The target was a bacterial DUF5615 domain-containing protein, of which the sequence below may represent a single domain. The site lay toward the C-terminal end of that sequence, where a helix and nearby loops presented aromatic side chains among several acidic ones. The binder was a 74-residue minibinder that met this surface with two helices.

Target sequence: MAIQYLLDEHLSPTYRSQLVRRNPELVVRIIGDLDVPPKGTSDPEILIWCETNGFILVTNNRKSMPRHLADHLASGRHIPGIFTIDANQSIGQTVEELIFIVEASFEDEYQDRIEYLPLSQ

Starting binder sequence: QRKISKKEQKIVRAQIKVLKAINAVLKAQLLPLSHKPESKLSKKQKIKKKILFAQLLIIKAERKYLMDQLKASQ

This is the structural model for those sequences.
């Protein structure tokens, strides 16, 4: 079970193309894709989908996501992880870090947590 | 995937904890190398990066094998 990413609908599609170019075996989905939650799906519903399908959510939403995760866990649910990207980093820097995480991490390393990228500065 | 005894399961769980600790050490050594562009890495740093990733692949494969043994015994 390898790490898989679900990209928030507000992220550039360039993130997926860059990720797959660097790691063709990496599964990357984008909100709104076929068989993925459609655009406009609520954050709580997206967290449930990520739990069911085994995806780490990648988002730029640092504001409300901690509350949504807390509610999700309080309901007895789990999630492989949530990564919040830093708007001050280039797409390339963020892609490099997402690839590093896939290559260097155990698949369950980020369970039930929000990680604020970039990893430890 | 053969079932293992409860005593063997305890040993396997300890091995998994050791692999997690080794992985954390390898990741700590890799993180600064991964934050630099390849063009800014020395030849020695490029070789070290390759060796460290090879070690991570071995660690991930060993952990997967041990986890499968535990799952088969559940």
């Amino acid at each position: 079970m390898a790490i898989q990413y679900l990209l928030d609908e507000h992220l550039s599609p360039t993130y997926r193309s860059q990720l797959v170019r660097r790691n063709p075996e990496l599964v990357v989905r984008i909100i709104g894709d076929l068989d993925v939650p459609p655009k406009g799906t609520s954050d709580p519903e997206i967290l449930i989908w990520c739990e069911t399908n085994g995806f780490i959510l990648v988002t730029n939403n640092r504001k409300s996501m901690p509350r949504h995760l807390a509610d999700h866990l309080a309901s007895g649910r789990h999630i492989p992880g949530i990564f919040t990207i830093d708007a001050n980093q280039s797409i390339g820097q963020t892609v490099e870090e997402l690839i590093f995480i896939v290559e260097a991490s155990f698949e369950d390393e980020y369970q039930d947590r929000i990680e604020y990228l970039p990893l430890s500065q | 995937q053969r079932k293992i005894s409860k005593k063997e399961q305890k040993i396997v769980r300890a091995q998994i904890k050791v692999l997690k600790a080794i992985n954390a050490v390898l990741k700590a050594q890799l993180l600064p190398l991964s934050h630099k562009p390849e063009s800014k890495l020395s030849k020695k740093q490029k070789i070290k990066k390759k060796i460290l990733f090879a070690q991570l692949l071995i660690i991930k494969a060993e952990r997967k094998y041990l986890m499968d043994q535990l799952k088969a015994s559940q």

All structures and binding outcomes described here came from computation, not from experiment.

In the starting model, binder L30, L31, S34 and F53 lay against target F100, while binder K20, N23, I59, K60 and R63 surrounded target F106. Each step introduced one mutation into the baseline, the best design up to that point, and was judged against it.

## Step 1: K60D

Binder K60, in helix 2, hydrogen-bonded to the backbone of target V102 and rested against F106. Relative to the baseline, K60D weakened the predicted association and was not kept. The variant could not be placed reliably on the target. Aspartate is shorter, cannot donate the same hydrogen bond, and probably suited the acidic surroundings poorly.

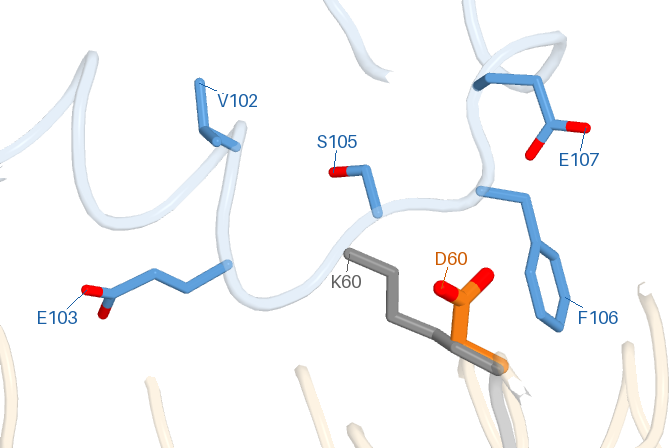
K60D overlaid on the earlier design's pose, with the old side chain in gray, the new one in orange, and target V102, E103, S105, F106 and E107 in blue. In every panel, a dashed line is a polar contact in that particular model; the description keeps to bonds found in a majority of the models.

## Step 2: L19Y

Binder L19, in helix 1, only grazed target F106. Introducing L19Y left the predicted affinity about the same, and the baseline stood. Tyrosine made equally marginal contact with F106, suggesting that the position was too peripheral for a larger ring to contribute.

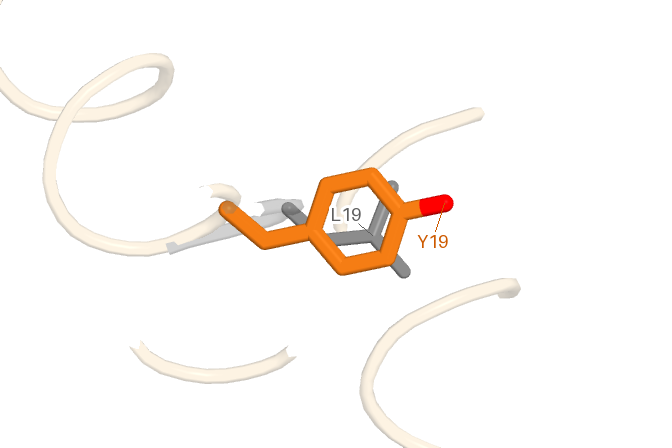
L19Y in the binder, with no target residue near enough to be drawn.

## Step 3: N23Q

Binder N23, in helix 1, lay against target F106. With N23Q, computed binding worsened, so asparagine stayed. No dependable bound arrangement emerged. Because glutamine carries the same amide on a longer, more flexible arm, the position was probably sensitive to the exact placement of its polar group.

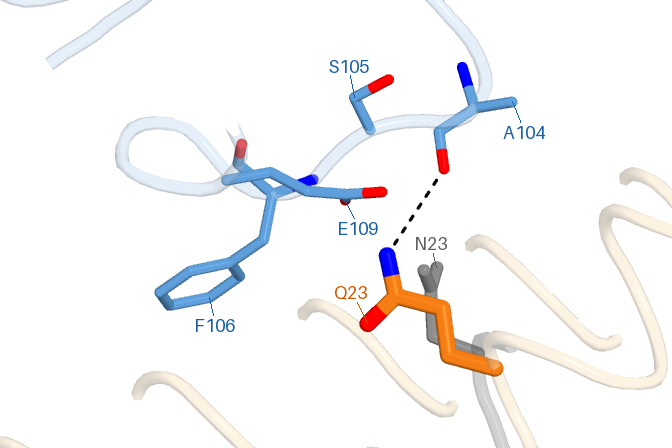
N23Q beside target A104, S105, F106 and E109.

## Step 4: L56F

Binder L56, in helix 2, contacted target A104. L56F weakened the modelled association compared with the baseline and was set aside. The geometry of the resulting complex was uncertain. A rigid phenyl ring may have been too bulky where the binder approached the small target alanine.

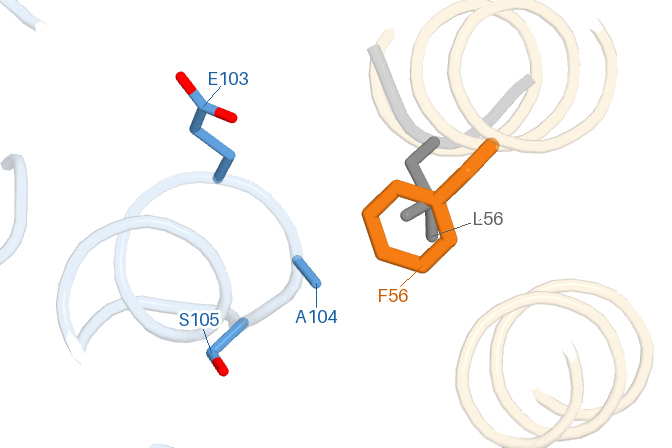
L56F with target E103, A104 and S105.

## Step 5: K20E

Binder K20, in helix 1, leaned on target F106. The charge reversal K20E improved the predicted affinity, and this variant became the baseline. E20 still touched F106, while binder F53 lost its contact with target F100 and binder K60 lost its hydrogen bond to target V102. These contacts did not explain the gain. Glutamate may instead have eased charge repulsion within the lysine-rich binder.

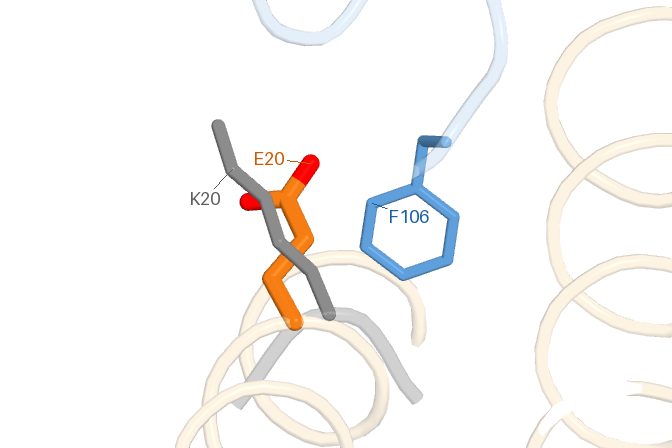
K20E next to target F106.

## Step 6: K27L

Binder K27, in helix 1, ran alongside target F100 and A104 and formed a salt bridge with E109. Predicted binding was far worse with K27L, and lysine was retained. The variant had no well-defined position on the target. Leucine offers hydrocarbon surface but cannot pair with a carboxylate, so loss of the positive charge was a likely cause.

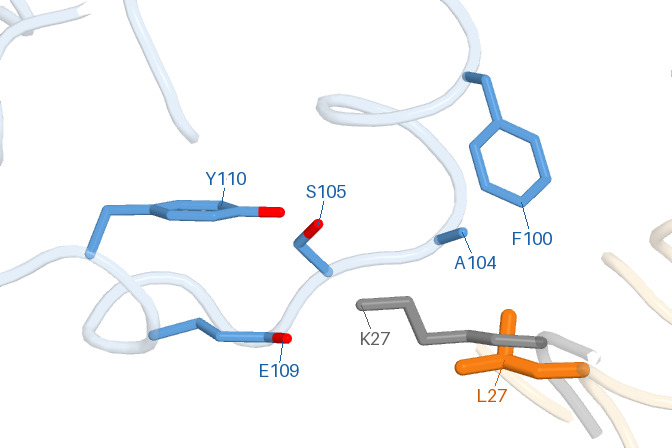
K27L among target F100, A104, S105, E109 and Y110.

## Step 7: N23H

In the K20E baseline, binder N23 hydrogen-bonded to the backbone of target A104 as well as touching F106. N23H greatly strengthened the predicted association and was carried forward with K20E. Histidine made the same kinds of contact with the same partners, so no new interaction accounted for the gain. Its flat ring plausibly fitted F106 better while holding a nitrogen in place for the backbone bond.

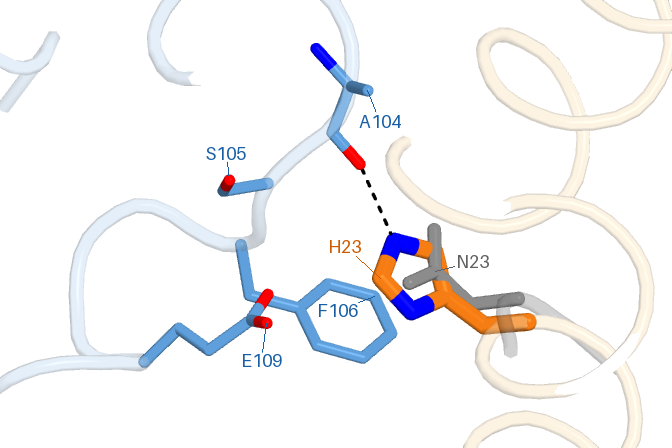
N23H with target A104, S105, F106 and E109.

## Step 8: H23I

Binder H23 now engaged both the backbone of target A104 and the side of F106. Introducing H23I severely compromised the expected affinity, and histidine stayed. Isoleucine still touched F106, but the hydrogen bond was gone. Binder I59 and K60 also lost contact with F106, although K60 gained a bond to the backbone of target S105. Nonpolar contact alone appeared to be a poor substitute for a well-placed polar ring.

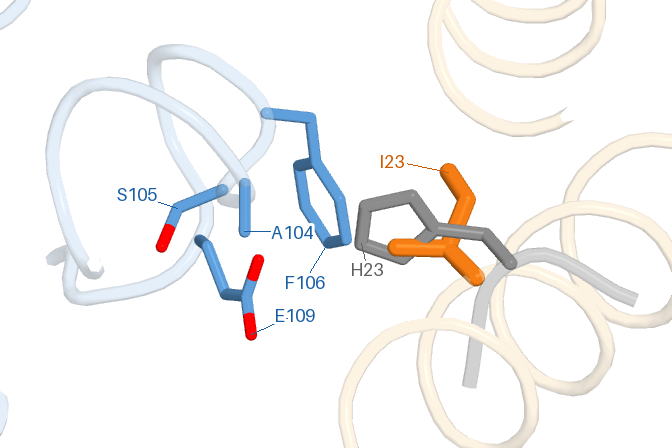
H23I near target A104, S105, F106 and E109.

## Step 9: K27E

In this baseline, binder K27 touched target F100 and A104, hydrogen-bonded to S105 and Y110, and paired with E109. Computed binding worsened sharply with K27E, which was dropped. No reliable complex was obtained. Glutamate would face E109 with a like charge, and together with K27L the result pointed to a need for the lysine amino group.

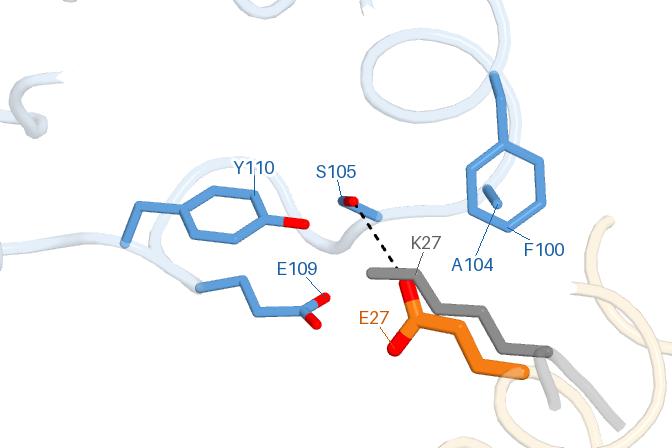
K27E with target F100, A104, S105, E109 and Y110.

## Step 10: L30P

Binder L30, in helix 1, sat against target F100. Relative to the baseline, L30P greatly weakened the modelled association and was discarded. Proline made no persistent target contact, and neighbouring binder L31 lost F100 too. New contacts from binder F53 to target F100 and from binder K60 to the target S105 backbone did not compensate. Lacking a backbone amide hydrogen, proline probably distorted the helix as well as removing nonpolar surface.

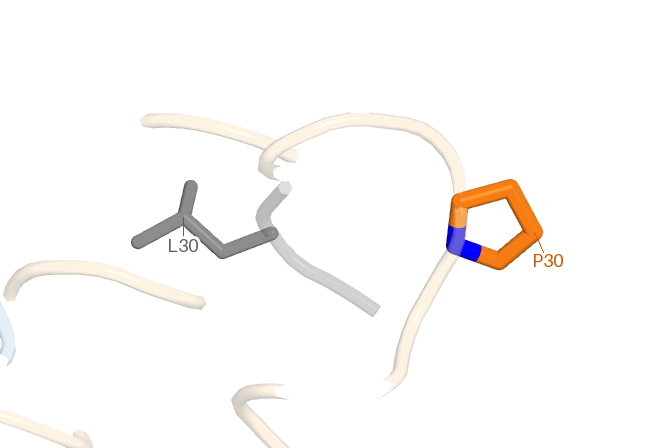
L30P with the earlier binder overlaid on the new pose and no target residue near enough to be drawn.

## Step 11: R63H

Binder R63, in helix 2, lay against target F106 and formed a salt bridge with D108. R63H lowered the predicted affinity, leaving the baseline unchanged. Histidine kept the F106 contact but not the salt bridge. Binder I59 also lost F106, while binder K60 gained a hydrogen bond to the target S105 backbone. Histidine, shorter and mostly neutral, probably lacked the reach and charge to engage D108.

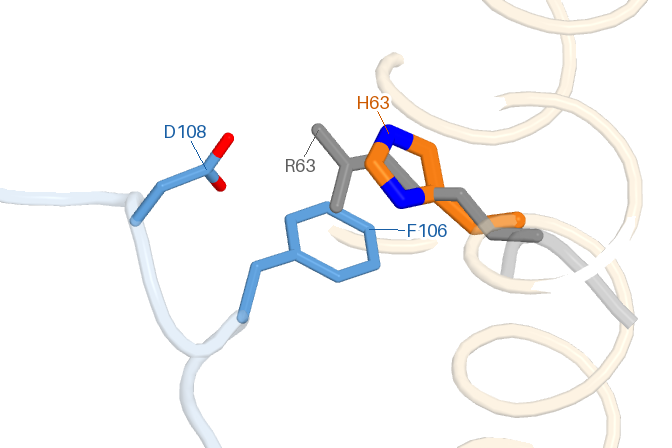
R63H beside target F106 and D108.

## Step 12: L30Y

Binder L30 had target F100 as its packing partner. With L30Y, computed binding improved, and the mutation joined K20E and N23H in the baseline. Y30 kept the F100 contact, binder F53 and L56 now reached that ring too, and binder L31 gained target L119. In exchange, binder K27 lost its contact with target A104 and its hydrogen bond to S105, and binder S34 left F100. The larger aromatic side chain seemed to favor a fuller hydrophobic enclosure of F100.

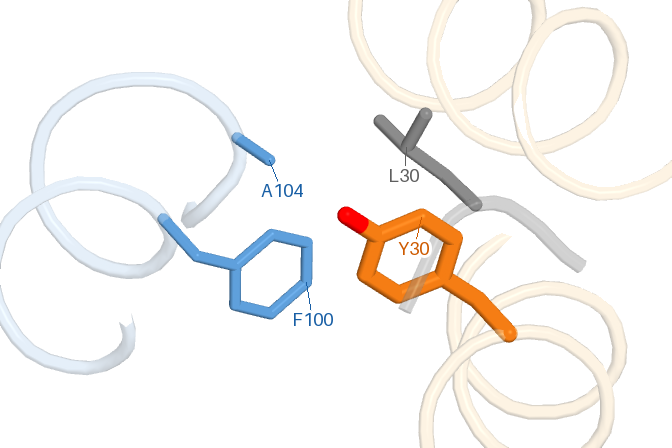
L30Y with target F100 and A104.

## Step 13: L31P

Binder L31, in helix 1, spanned target F100 and the loop residues L119 and S120. L31P weakened the predicted association relative to the baseline and was not adopted. Of these partners, proline retained only S120. Elsewhere, binder K27 regained its bond to target S105, binder F53 touched target E103, and binder L56 replaced L57 against target A104. Lost hydrophobic reach, perhaps with strain in the helix, was the likely cost.

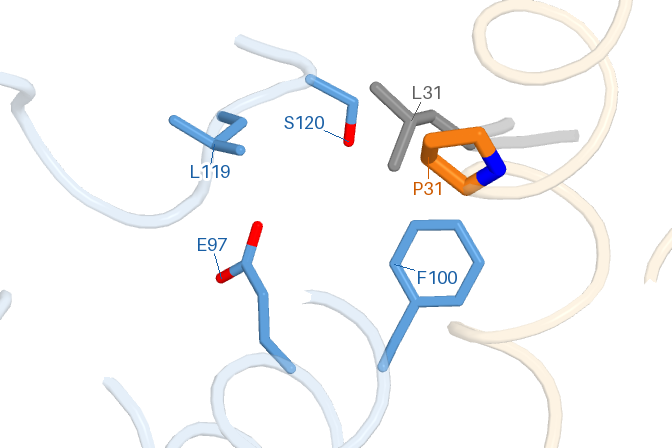
L31P with target E97, F100, L119 and S120.

## Step 14: K60R

By this stage, binder K60 hydrogen-bonded to the backbone of target V102, E103 and S105 and lay against A104, S105 and F106. Introducing K60R reduced the expected affinity, so lysine was kept. Arginine still touched A104 and S105 but bonded only to S105 and lost F106. Binder L31 and L57 gained contacts with target Q121 and E103, respectively. Positive charge alone seemed insufficient, probably because the compact tip of lysine fitted the clustered backbone carbonyls better than a broad guanidinium group.

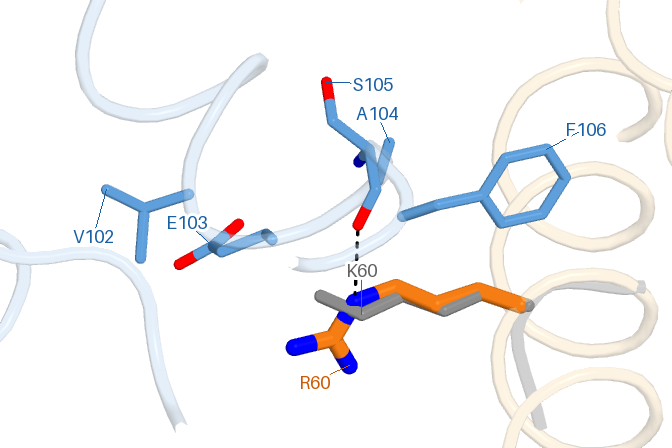
K60R alongside target V102, E103, A104, S105 and F106.

## Step 15: K60W

The same binder lysine, held against the backbone at the end of the target helix, was next replaced by tryptophan. Predicted binding was much worse with K60W, and the baseline stood. Tryptophan kept the bond to the target S105 backbone and the F106 contact but none of the other interactions, and binder I59 lost F106. A bulky, neutral indole presumably could not satisfy several carbonyls at once.

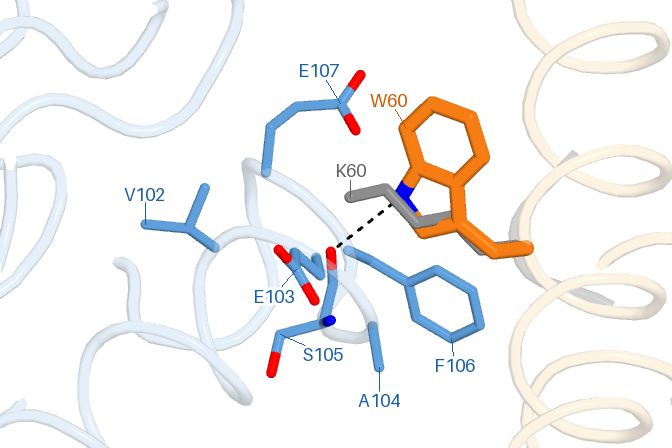
K60W with target V102, E103, A104, S105, F106 and E107.

## Step 16: R63F

Binder R63 still combined contact with target F106 and a salt bridge to D108. Compared with the baseline, R63F weakened the computed association and was not retained. Phenylalanine touched F106 but could not pair with D108, while binder H35 gained a contact with target P118. As with R63H, a ring preserved the packing without the ion pair, suggesting that the salt bridge mattered.

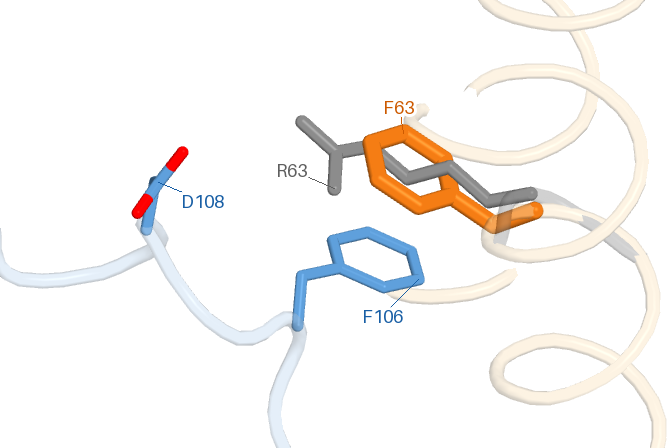
R63F near target F106 and D108.

## Step 17: Y30F

Binder Y30 rested on target F100. Y30F, which removed only the hydroxyl group, roughly conserved the predicted affinity, and tyrosine remained in the baseline. Phenylalanine also lay against F100, implying that the advantage over leucine came mainly from the aromatic ring.

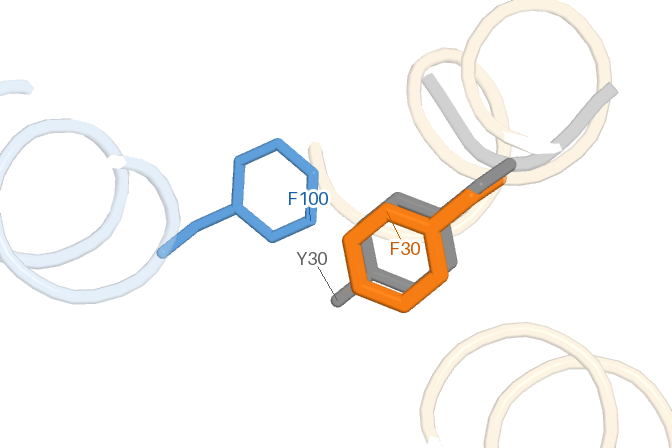
Y30F next to target F100.

## Final design and target preferences

The best design carried K20E, N23H and L30Y. Its predicted binding was far better than that of the starting binder, and its interface was modelled with confidence.

Final binder sequence: QRKISKKEQKIVRAQIKVLEAIHAVLKAQYLPLSHKPESKLSKKQKIKKKILFAQLLIIKAERKYLMDQLKASQ

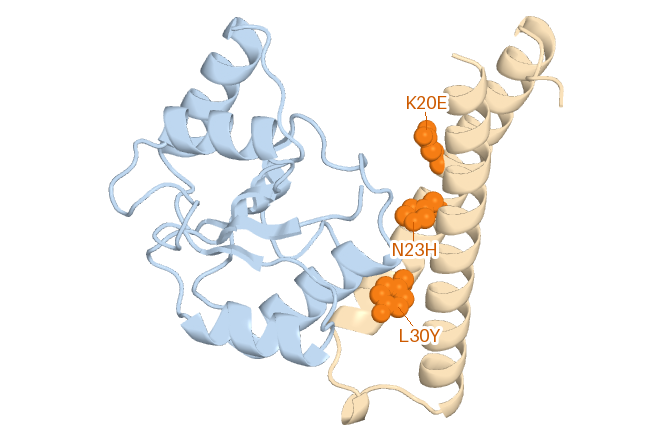
The whole final complex, with the target in pale blue, the binder in pale orange and the side chains that differ from the start as orange spheres.

The predictions favored a binder that enclosed both target phenylalanines. Around target F100, they preferred tyrosine or phenylalanine at binder position 30 and leucine at 31 and 56, with binder F53 alongside. Around target F106, they preferred histidine at binder position 23, which also bonded to the target A104 backbone, and glutamate over lysine at 20, for reasons that remained unclear. Binder position 19 accepted either leucine or tyrosine.

The favored polar anchors were binder K27, paired with target E109, binder R63, paired with target D108, and binder K60, bonded to the backbone of target V102, E103 and S105. Binder H35, L57 and I59 also contacted the target but, like F53, were not varied. The predictions argued against removing or reversing the anchors' positive charges, even against arginine in place of lysine at 60, and against glutamine or isoleucine at 23, phenylalanine at 56 and proline at 30 or 31.